# Interface mutations in a nanobody against a Sulfuriferula ArsR-type protein

The target is an HTH arsR-type domain-containing protein from Sulfuriferula.

Target sequence: MMDSSTLFTVLADTTRRQLLTHLLQHGESCVCELYATLDMSQPKVSRHLAILREAELVSTRRSGTWVHYRINPALPDWTQVTLAQMATAMALEASACGSDTNNACCAA

Starting nanobody, numbered sequentially along the chain: EVQLVESGGGLVQAGESLRLSCAASGSISVILEAGWYRQPPGKQREGVAAINVVGTETYAESVKGRFAISKANAKNTVYLQMNSLRPEDTAVYYCKVRTFRGDYWGQGTQVTVSS

A model of the two together, with the target as the first chain:
């Protein structure tokens, strides 16, 4: 059962919002794609993914040596809507930054 | 369970336009991505256009500038505006919708463009 305090505590972190937004936009992703998407160390990304998994926001599937992440398909409707709105907000923020000002404007 | 109902197909002459609709019914809170695929006679199904949850649109090169995808989230409906139709656009057009629970396909609607 997802409670709102858990959800919003998890979503307070920019990295976790970025990971969730990637999964919402691209679907199930290999962990290697998630590492490549973010400009940070693999151990740091893995810590955030563990937090998302423990909160039951994402689930994993193993295929040989590869771990794949996806948004938990069993999330309640209110959580689904909240995540979709969060992703929309993040996309609007990114487009407002523009590529020419990428260092300061897009840092949170 | 999700069901997709496609409409708007038919027979038109080259240069004319059609608007396809795909209405998703059932318990859907969020469409993560929706798109259109087509299967020309004797060929494999190919992607045509897609729009994701944040509004990002993608198009096959063969339809860029002529086709436009859009969505009406309140109606769980996805549209494909097809302008300047050509005989090579003749195909069965399929709607595909990705949700948190999985992917769903429509039954297809025939589009025939005569010269």
């Amino acid at each position: 059962m997802m409670d709102s305090s858990t959800l919003f505590t998890v979503l307070a972190d920019t990295t976790r919002r970025q990971l969730l937004t990637h999964l919402l936009q691209h679907g199930e992703s290999c962990v290697c794609e998630l590492y490549a998407t973010l400009d940070m160390s693999q151990p740091k990304v893995s810590r955030h993914l563990a937090i998302l998994r423990e909160a039951e926001l994402v689930s994993t599937r193993r295929s040989g040596t590869w771990v794949h992440y996806r948004i938990n398909p069993a999330l309640p409707d209110w959580t689904q809507v909240t995540l979709a709105q969060m992703a929309t907000a993040m996309a609007l923020e990114a487009s407002a930054c523009g590529s020419d000002t990428n260092n300061a404007c897009c840092a949170a | 369970e999700v069901q997709l109902v496609e409409s708007g197909g038919g027979l038109v002459q080259a240069g004319e336009s059609l608007r396809l609709s795909c209405a998703a019914s059932g318990s859907i809170s969020v469409i993560l991505e929706a798109g259109w695929y087509r299967q020309p006679p004797g060929k494999q199904r190919e992607g045509v256009a897609a729009i994701n949850v944040v509004g990002t649109e993608t198009y096959a090169e063969s339809v860029k500038g002529r086709f436009a995808i859009s969505k009406a989230n309140a109606k769980n409906t996805v549209y494909l505006q097809m302008n300047s139709l050509r005989p090579e656009d003749t195909a069965v057009y399929y709607c595909k919708v990705r949700t948190f629970r999985g992917d769903y396909w429509g039954q297809g609607t025939q589009v025939t463009v005569s010269s």

Every structure and every effect on binding described here comes from computation rather than experiment.

## CDR1 and CDR2 along the target helices

The first mutant, S29R, replaces a CDR1 serine that rests against target D77 and hydrogen-bonds to it. Predicted affinity stands about level with that of the starting nanobody, which remains the parent sequence. The arginine forms a salt bridge with target D77 and reaches V81, but the cost of ordering a long, charged side chain may cancel these gains.

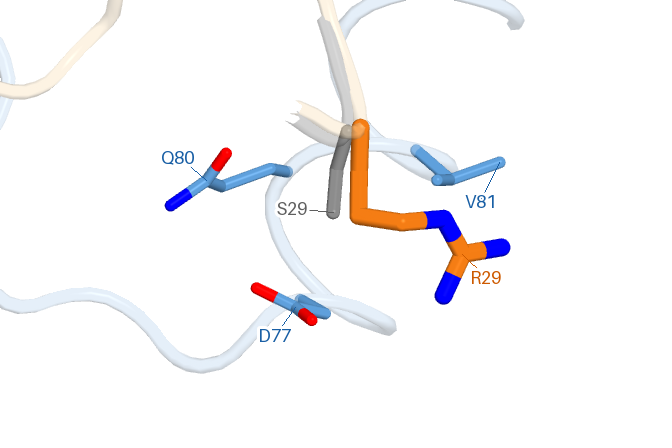
S29R beside target D77, Q80 and V81, with the old side chain gray, the new one orange and target residues blue. Here and below, any dashes link polar atoms that lie close in one sampled model; some don't hold up in repeat predictions, and the text doesn't count them.

S29L+V54L changes the same serine together with a CDR2 valine that contacts target Q25, A87 and A91. Modelled affinity is greatly diminished versus the parent sequence. Binder L29 gives up the hydrogen bond and touches target D77 and V81, while binder L54 keeps the valine's partners. These contacts neither explain so large a loss nor assign it to one mutation.

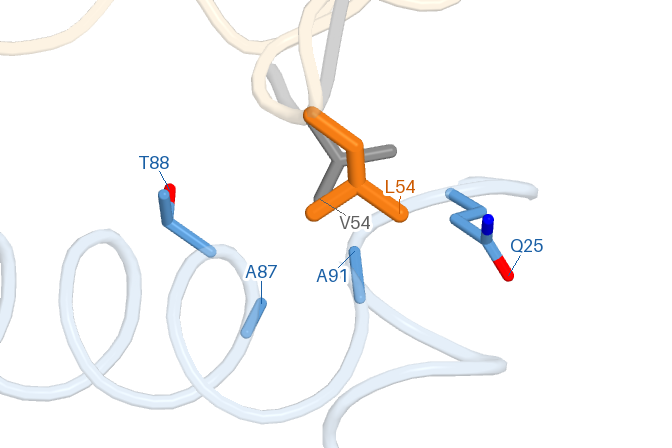
V54L with target Q25, A87, T88 and A91.

In V30I+N52V, the replaced valine lies against target Q80, V81 and A84, whereas the asparagine only grazes Q25. Predicted affinity falls steeply, and the mutant cannot be placed reliably on the target. Crowding at position 30 or loss of a polar group at 52 could be responsible.

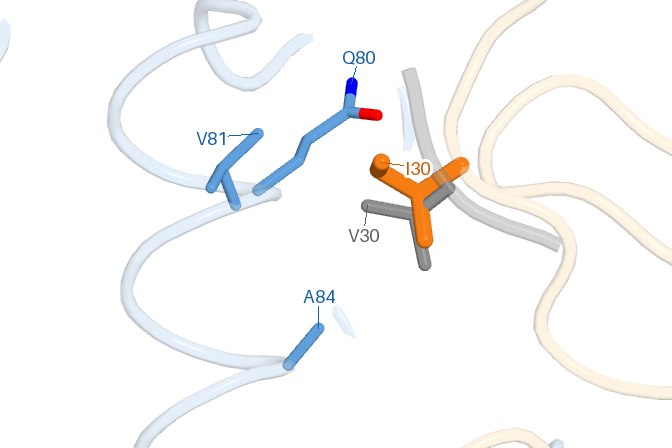
V30I with target Q80, V81 and A84.

G55D adds a charge at a CDR2 position with no stable target contact. The mutation is classed as roughly affinity-preserving in the model and is not carried forward. The aspartate also finds no lasting partner, which probably explains why it matters little.

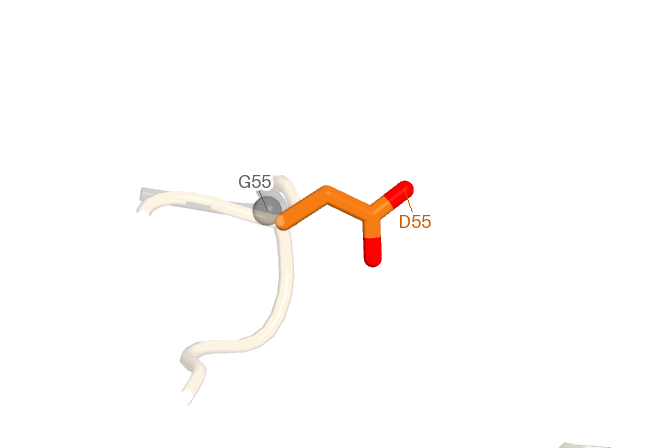
G55D, with no target residue near enough to be drawn.

V30L+V54Y enlarges two binder valines, the first facing target Q80, V81 and A84, the second Q25, A87 and A91. Expected affinity stands far below that of the parent sequence. No dependable binding mode emerges; one or both sites may lack room for the added bulk.

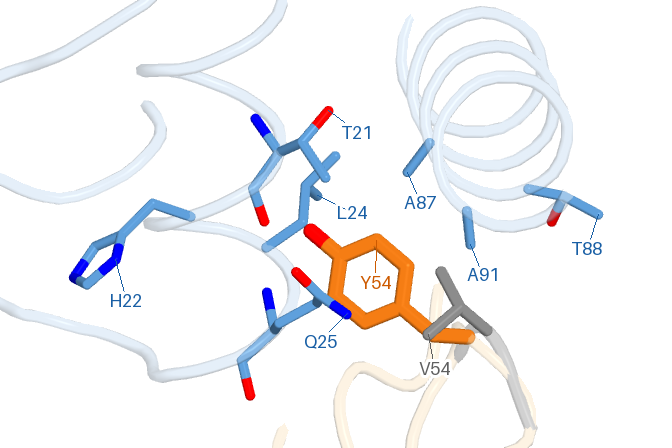
V54Y, overlaid on the parent pose, with target T21, H22, L24, Q25, A87, T88 and A91.

V30W alters only the valine that meets target Q80, V81 and A84. Computed affinity is sharply diminished, and the arrangement of the complex becomes uncertain. Position 30 appears to sit too close to the target helix to accommodate an indole ring.

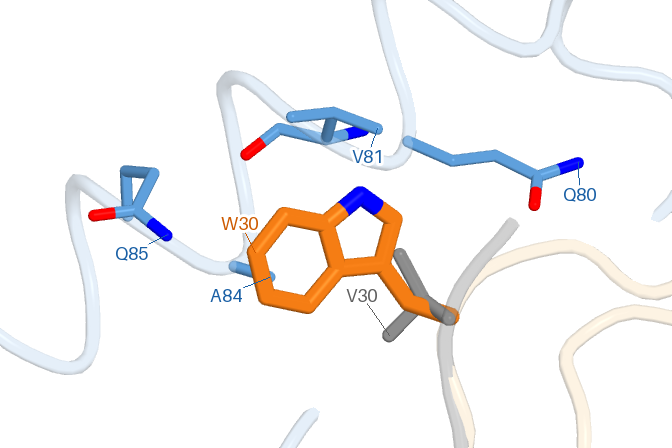
V30W, overlaid on the parent pose, with target Q80, V81, A84 and Q85.

## The surface around target L24

L32P replaces a CDR1 leucine that just brushes target L24. With this mutation, the binder's predicted affinity drops a long way, and no reliable pose is found. So light a contact seems insufficient to explain the loss. Proline removes a backbone NH and restricts the chain, so it may distort the loop.

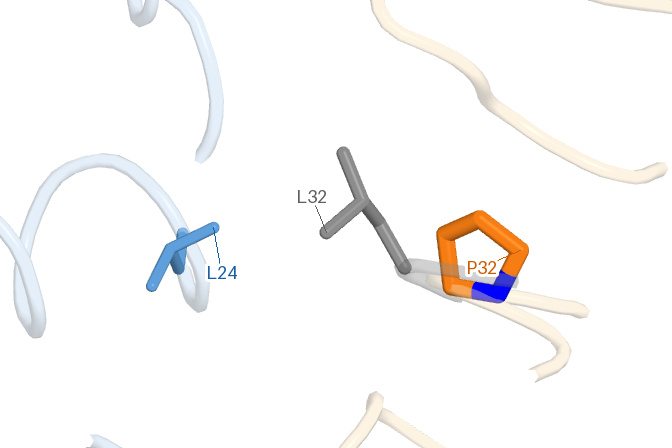
L32P, overlaid on the parent pose, with target L24.

V54Q+F100Y adds polarity at two binder sites: V54, beside target Q25, A87 and A91, and F100 of CDR3, against target L24, I71 and Q80. The pair is predicted to be strongly affinity-lowering. Its bound geometry is unresolved, but burying either an amide or a hydroxyl without a partner would plausibly be costly.

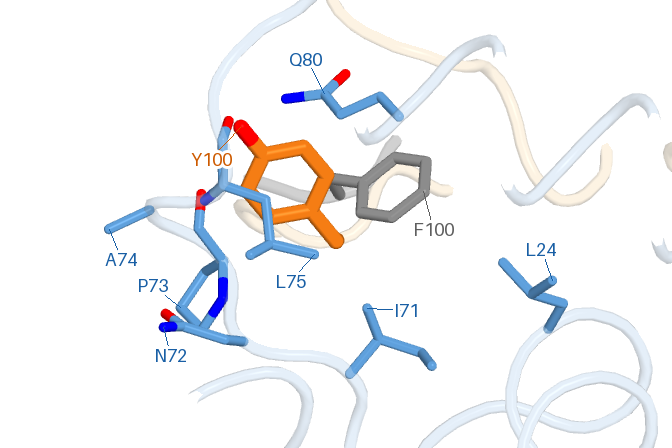
F100Y, overlaid on the parent pose, with target L24, I71, N72, P73, A74, L75 and Q80.

A34M+V53F changes an alanine with no persistent target contact and a CDR2 valine that touches target A84. Predicted affinity stands above that of the parent sequence, and this mutant becomes the new parent. Binder M34 makes no steady contact either, but F53 spans target L24, Q25, A84 and A87. The ring may fill space between two helical segments, although this mutant alone cannot separate the mutations.

Neighboring contacts also shift. Binder F100 gains target L83, binder R101 hydrogen-bonds to the backbone of target L75, and binder V54 trades target A87 for T88. Binder S29 loses its hydrogen bond to target D77.

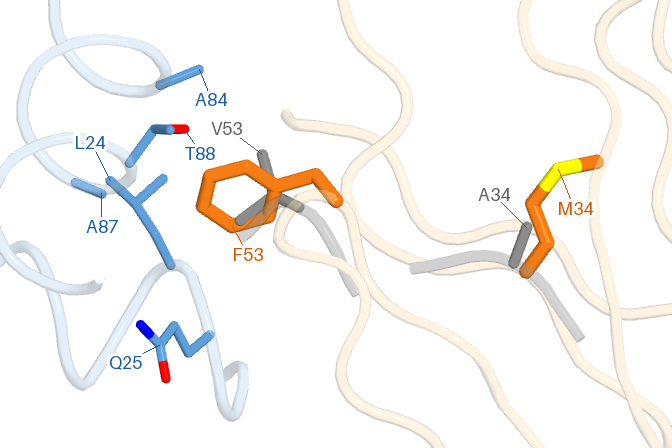
A34M+V53F with target L24, Q25, A84, A87 and T88.

## CDR3 and the target backbone

R101F removes an arginine that hydrogen-bonds to the backbone of target P73 and L75 and forms a salt bridge with D77. Modelled affinity is much diminished versus the new parent sequence. The phenylalanine only skims target P73 and Q80, and binder F100 loses target L83. The likely cause is that a nonpolar ring can satisfy neither backbone carbonyls nor a carboxylate.

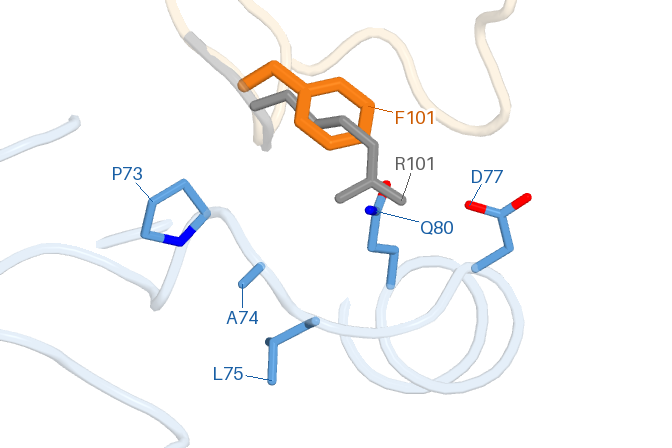
R101F with target P73, A74, L75, D77 and Q80.

R98G deletes a side chain that hydrogen-bonds to the backbone of target L24 and Q25. Expected affinity falls heavily, leaving no well-defined complex. The loss of these bonds probably contributes, and glycine may also loosen CDR3.

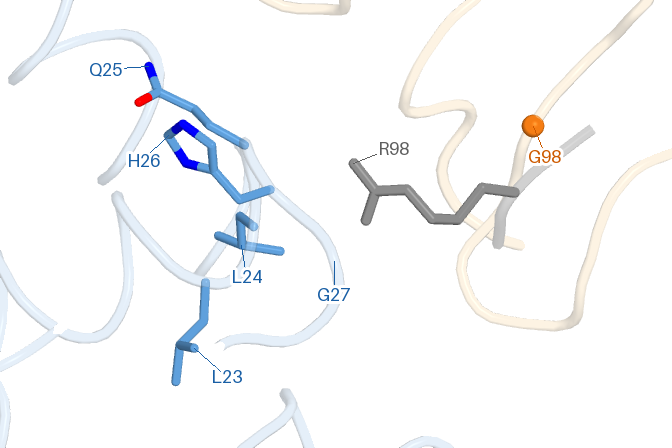
R98G with target L23, L24, Q25, H26 and G27.

R101Y exchanges the arginine that engages target P73, L75 and D77 for a hydroxyl-bearing ring. The mutation is computed to be strongly affinity-lowering. Tyrosine lies against target P73 and hydrogen-bonds to Q80, but the backbone bonds and salt bridge disappear, and binder F100 again loses target L83. The new contacts appear to be a poor substitute for the guanidinium network.

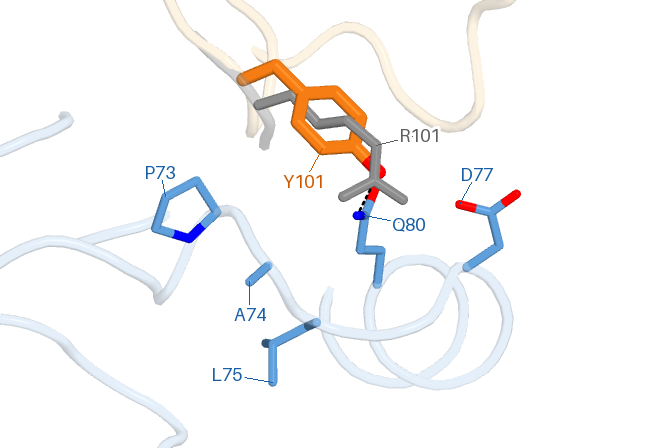
R101Y with target P73, A74, L75, D77 and Q80.

## The flanks near target Q25 and D77 and the surface between them

N52R+V54L replaces the asparagine that grazes target Q25 and the valine now resting on target T88 and A91. Predicted affinity stands far below that of the parent sequence. Binder R52 lies along target Q25 and hydrogen-bonds to its backbone and to H26, while binder L54 contacts target Q25, A87, T88 and A91. Binder S29 gains a hydrogen bond to target Q80, yet binder L32 and F100 lose target L24 and L83, respectively. A bulkier CDR2 may shift the nanobody at the expense of hydrophobic packing elsewhere.

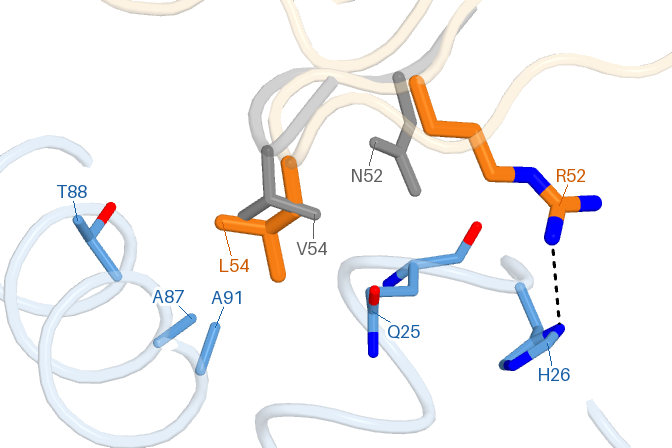
N52R+V54L with target Q25, H26, A87, T88 and A91.

S29T+F100Q alters the serine beside target D77 and the phenylalanine set among target L24, I71, L75, Q80 and L83. Computed affinity is severely diminished. Binder T29 hydrogen-bonds to target D77, but Q100 retains only target L24 and Q80. Lost aromatic packing is the more plausible cause, though neither mutation is tested alone.

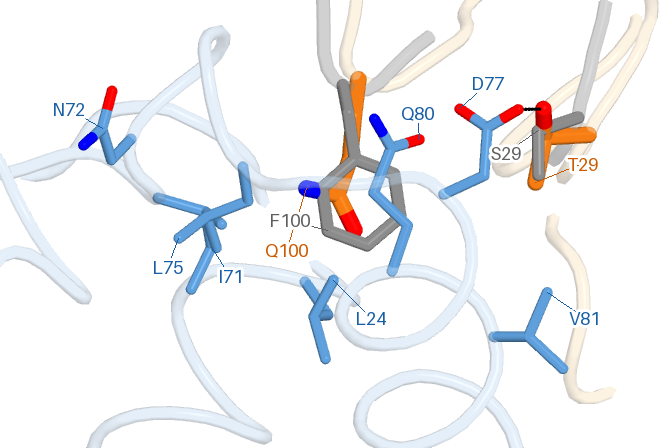
S29T+F100Q with target L24, I71, N72, L75, D77, Q80 and V81.

S29L+F53V places leucine next to target D77 and restores valine where the ring spans target L24, Q25, A84 and A87. The binder's predicted affinity falls. Its L29 contacts target D77, Q80 and V81, but its V53 scarcely reaches target A84 and T88. Binder V54 moves from target T88 back to A87, and binder L32 and F100 lose target L24 and L83, respectively. This pattern suggests that the ring supports packing beyond its own site.

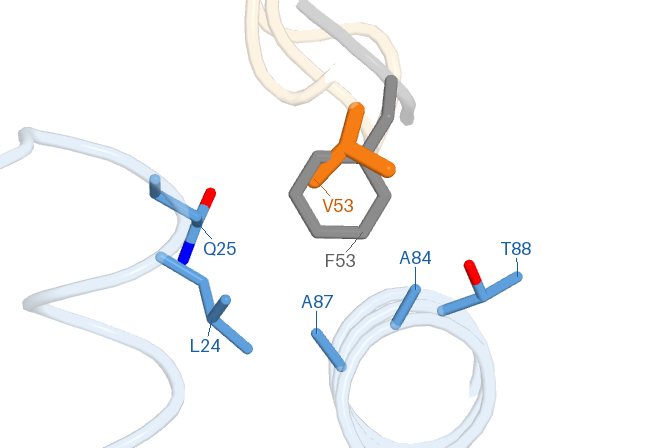
F53V with target L24, Q25, A84, A87 and T88.

S29L alone changes the serine touching target D77 and leaves binder F53 in place. It is predicted to be affinity-enhancing and joins the parent sequence. The leucine lies across target D77, Q80 and V81, probably burying more of the helix surface. Because this mutant differs from the preceding one only at position 53, the comparison also isolates an advantage of phenylalanine over valine there.

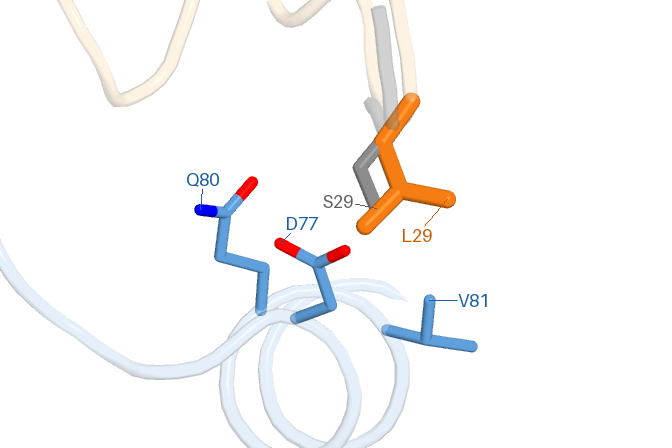
S29L with target D77, Q80 and V81.

L32P is introduced into this updated parent, where the leucine now sits against target L24. Modelled affinity stands far below that of the parent sequence, and again no pose can be trusted. Since proline is poorly tolerated whether the original contact is light or firm, a backbone effect remains plausible.

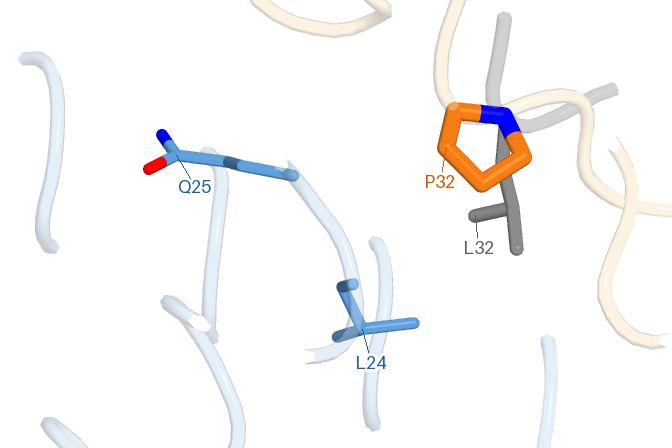
L32P with target L24 and Q25.

## The interface as a whole

The best design overall is S29L+A34M+V53F, with a confidently modelled interface and a predicted affinity far above that of the starting nanobody.

Final sequence: EVQLVESGGGLVQAGESLRLSCAASGSILVILEMGWYRQPPGKQREGVAAINFVGTETYAESVKGRFAISKANAKNTVYLQMNSLRPEDTAVYYCKVRTFRGDYWGQGTQVTVSS

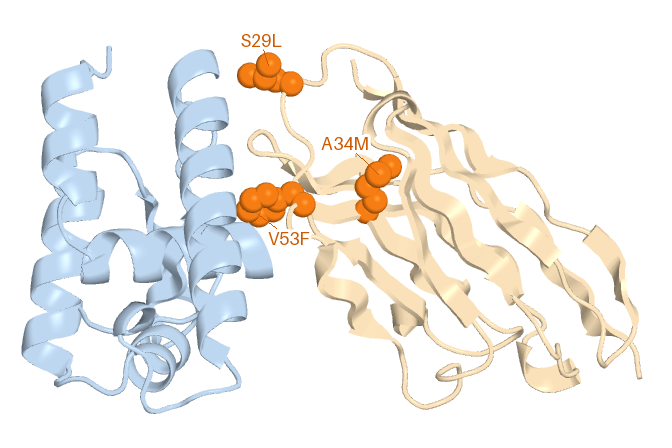
The final complex, with the target pale blue, the binder pale orange and side chains that differ from the start as orange spheres.

The predictions favor a binder that covers the target's helical surface with closely fitted hydrophobic side chains. Phenylalanine at binder position 53 links target L24 and Q25 to A84 and A87, and another at 100 contacts target L24, I71, Q80 and L83. In CDR1, leucine at 29 and a compact valine at 30 follow the target helix from D77 to A84, while leucine at 32 meets target L24. Binder V54 touches target Q25 and A91. Binder M34 is retained, but its own contribution is unknown.

Beside this packing, the predictions favor arginine at binder positions 98 and 101. The first hydrogen-bonds to the target backbone at L24 and Q25; the second does so at P73 and L75 and pairs with target D77.

They disfavor tryptophan at binder position 30, proline at 32, a return to valine at 53, glycine at 98, and phenylalanine or tyrosine at 101. Other enlargements at 30, replacements at 52, larger residues at 54 and more polar ones at 100 also warrant caution, although that evidence comes only from double mutants. Across these models, added hydrogen bonds do not appear to compensate for disturbing the hydrophobic packing or the arginine anchors.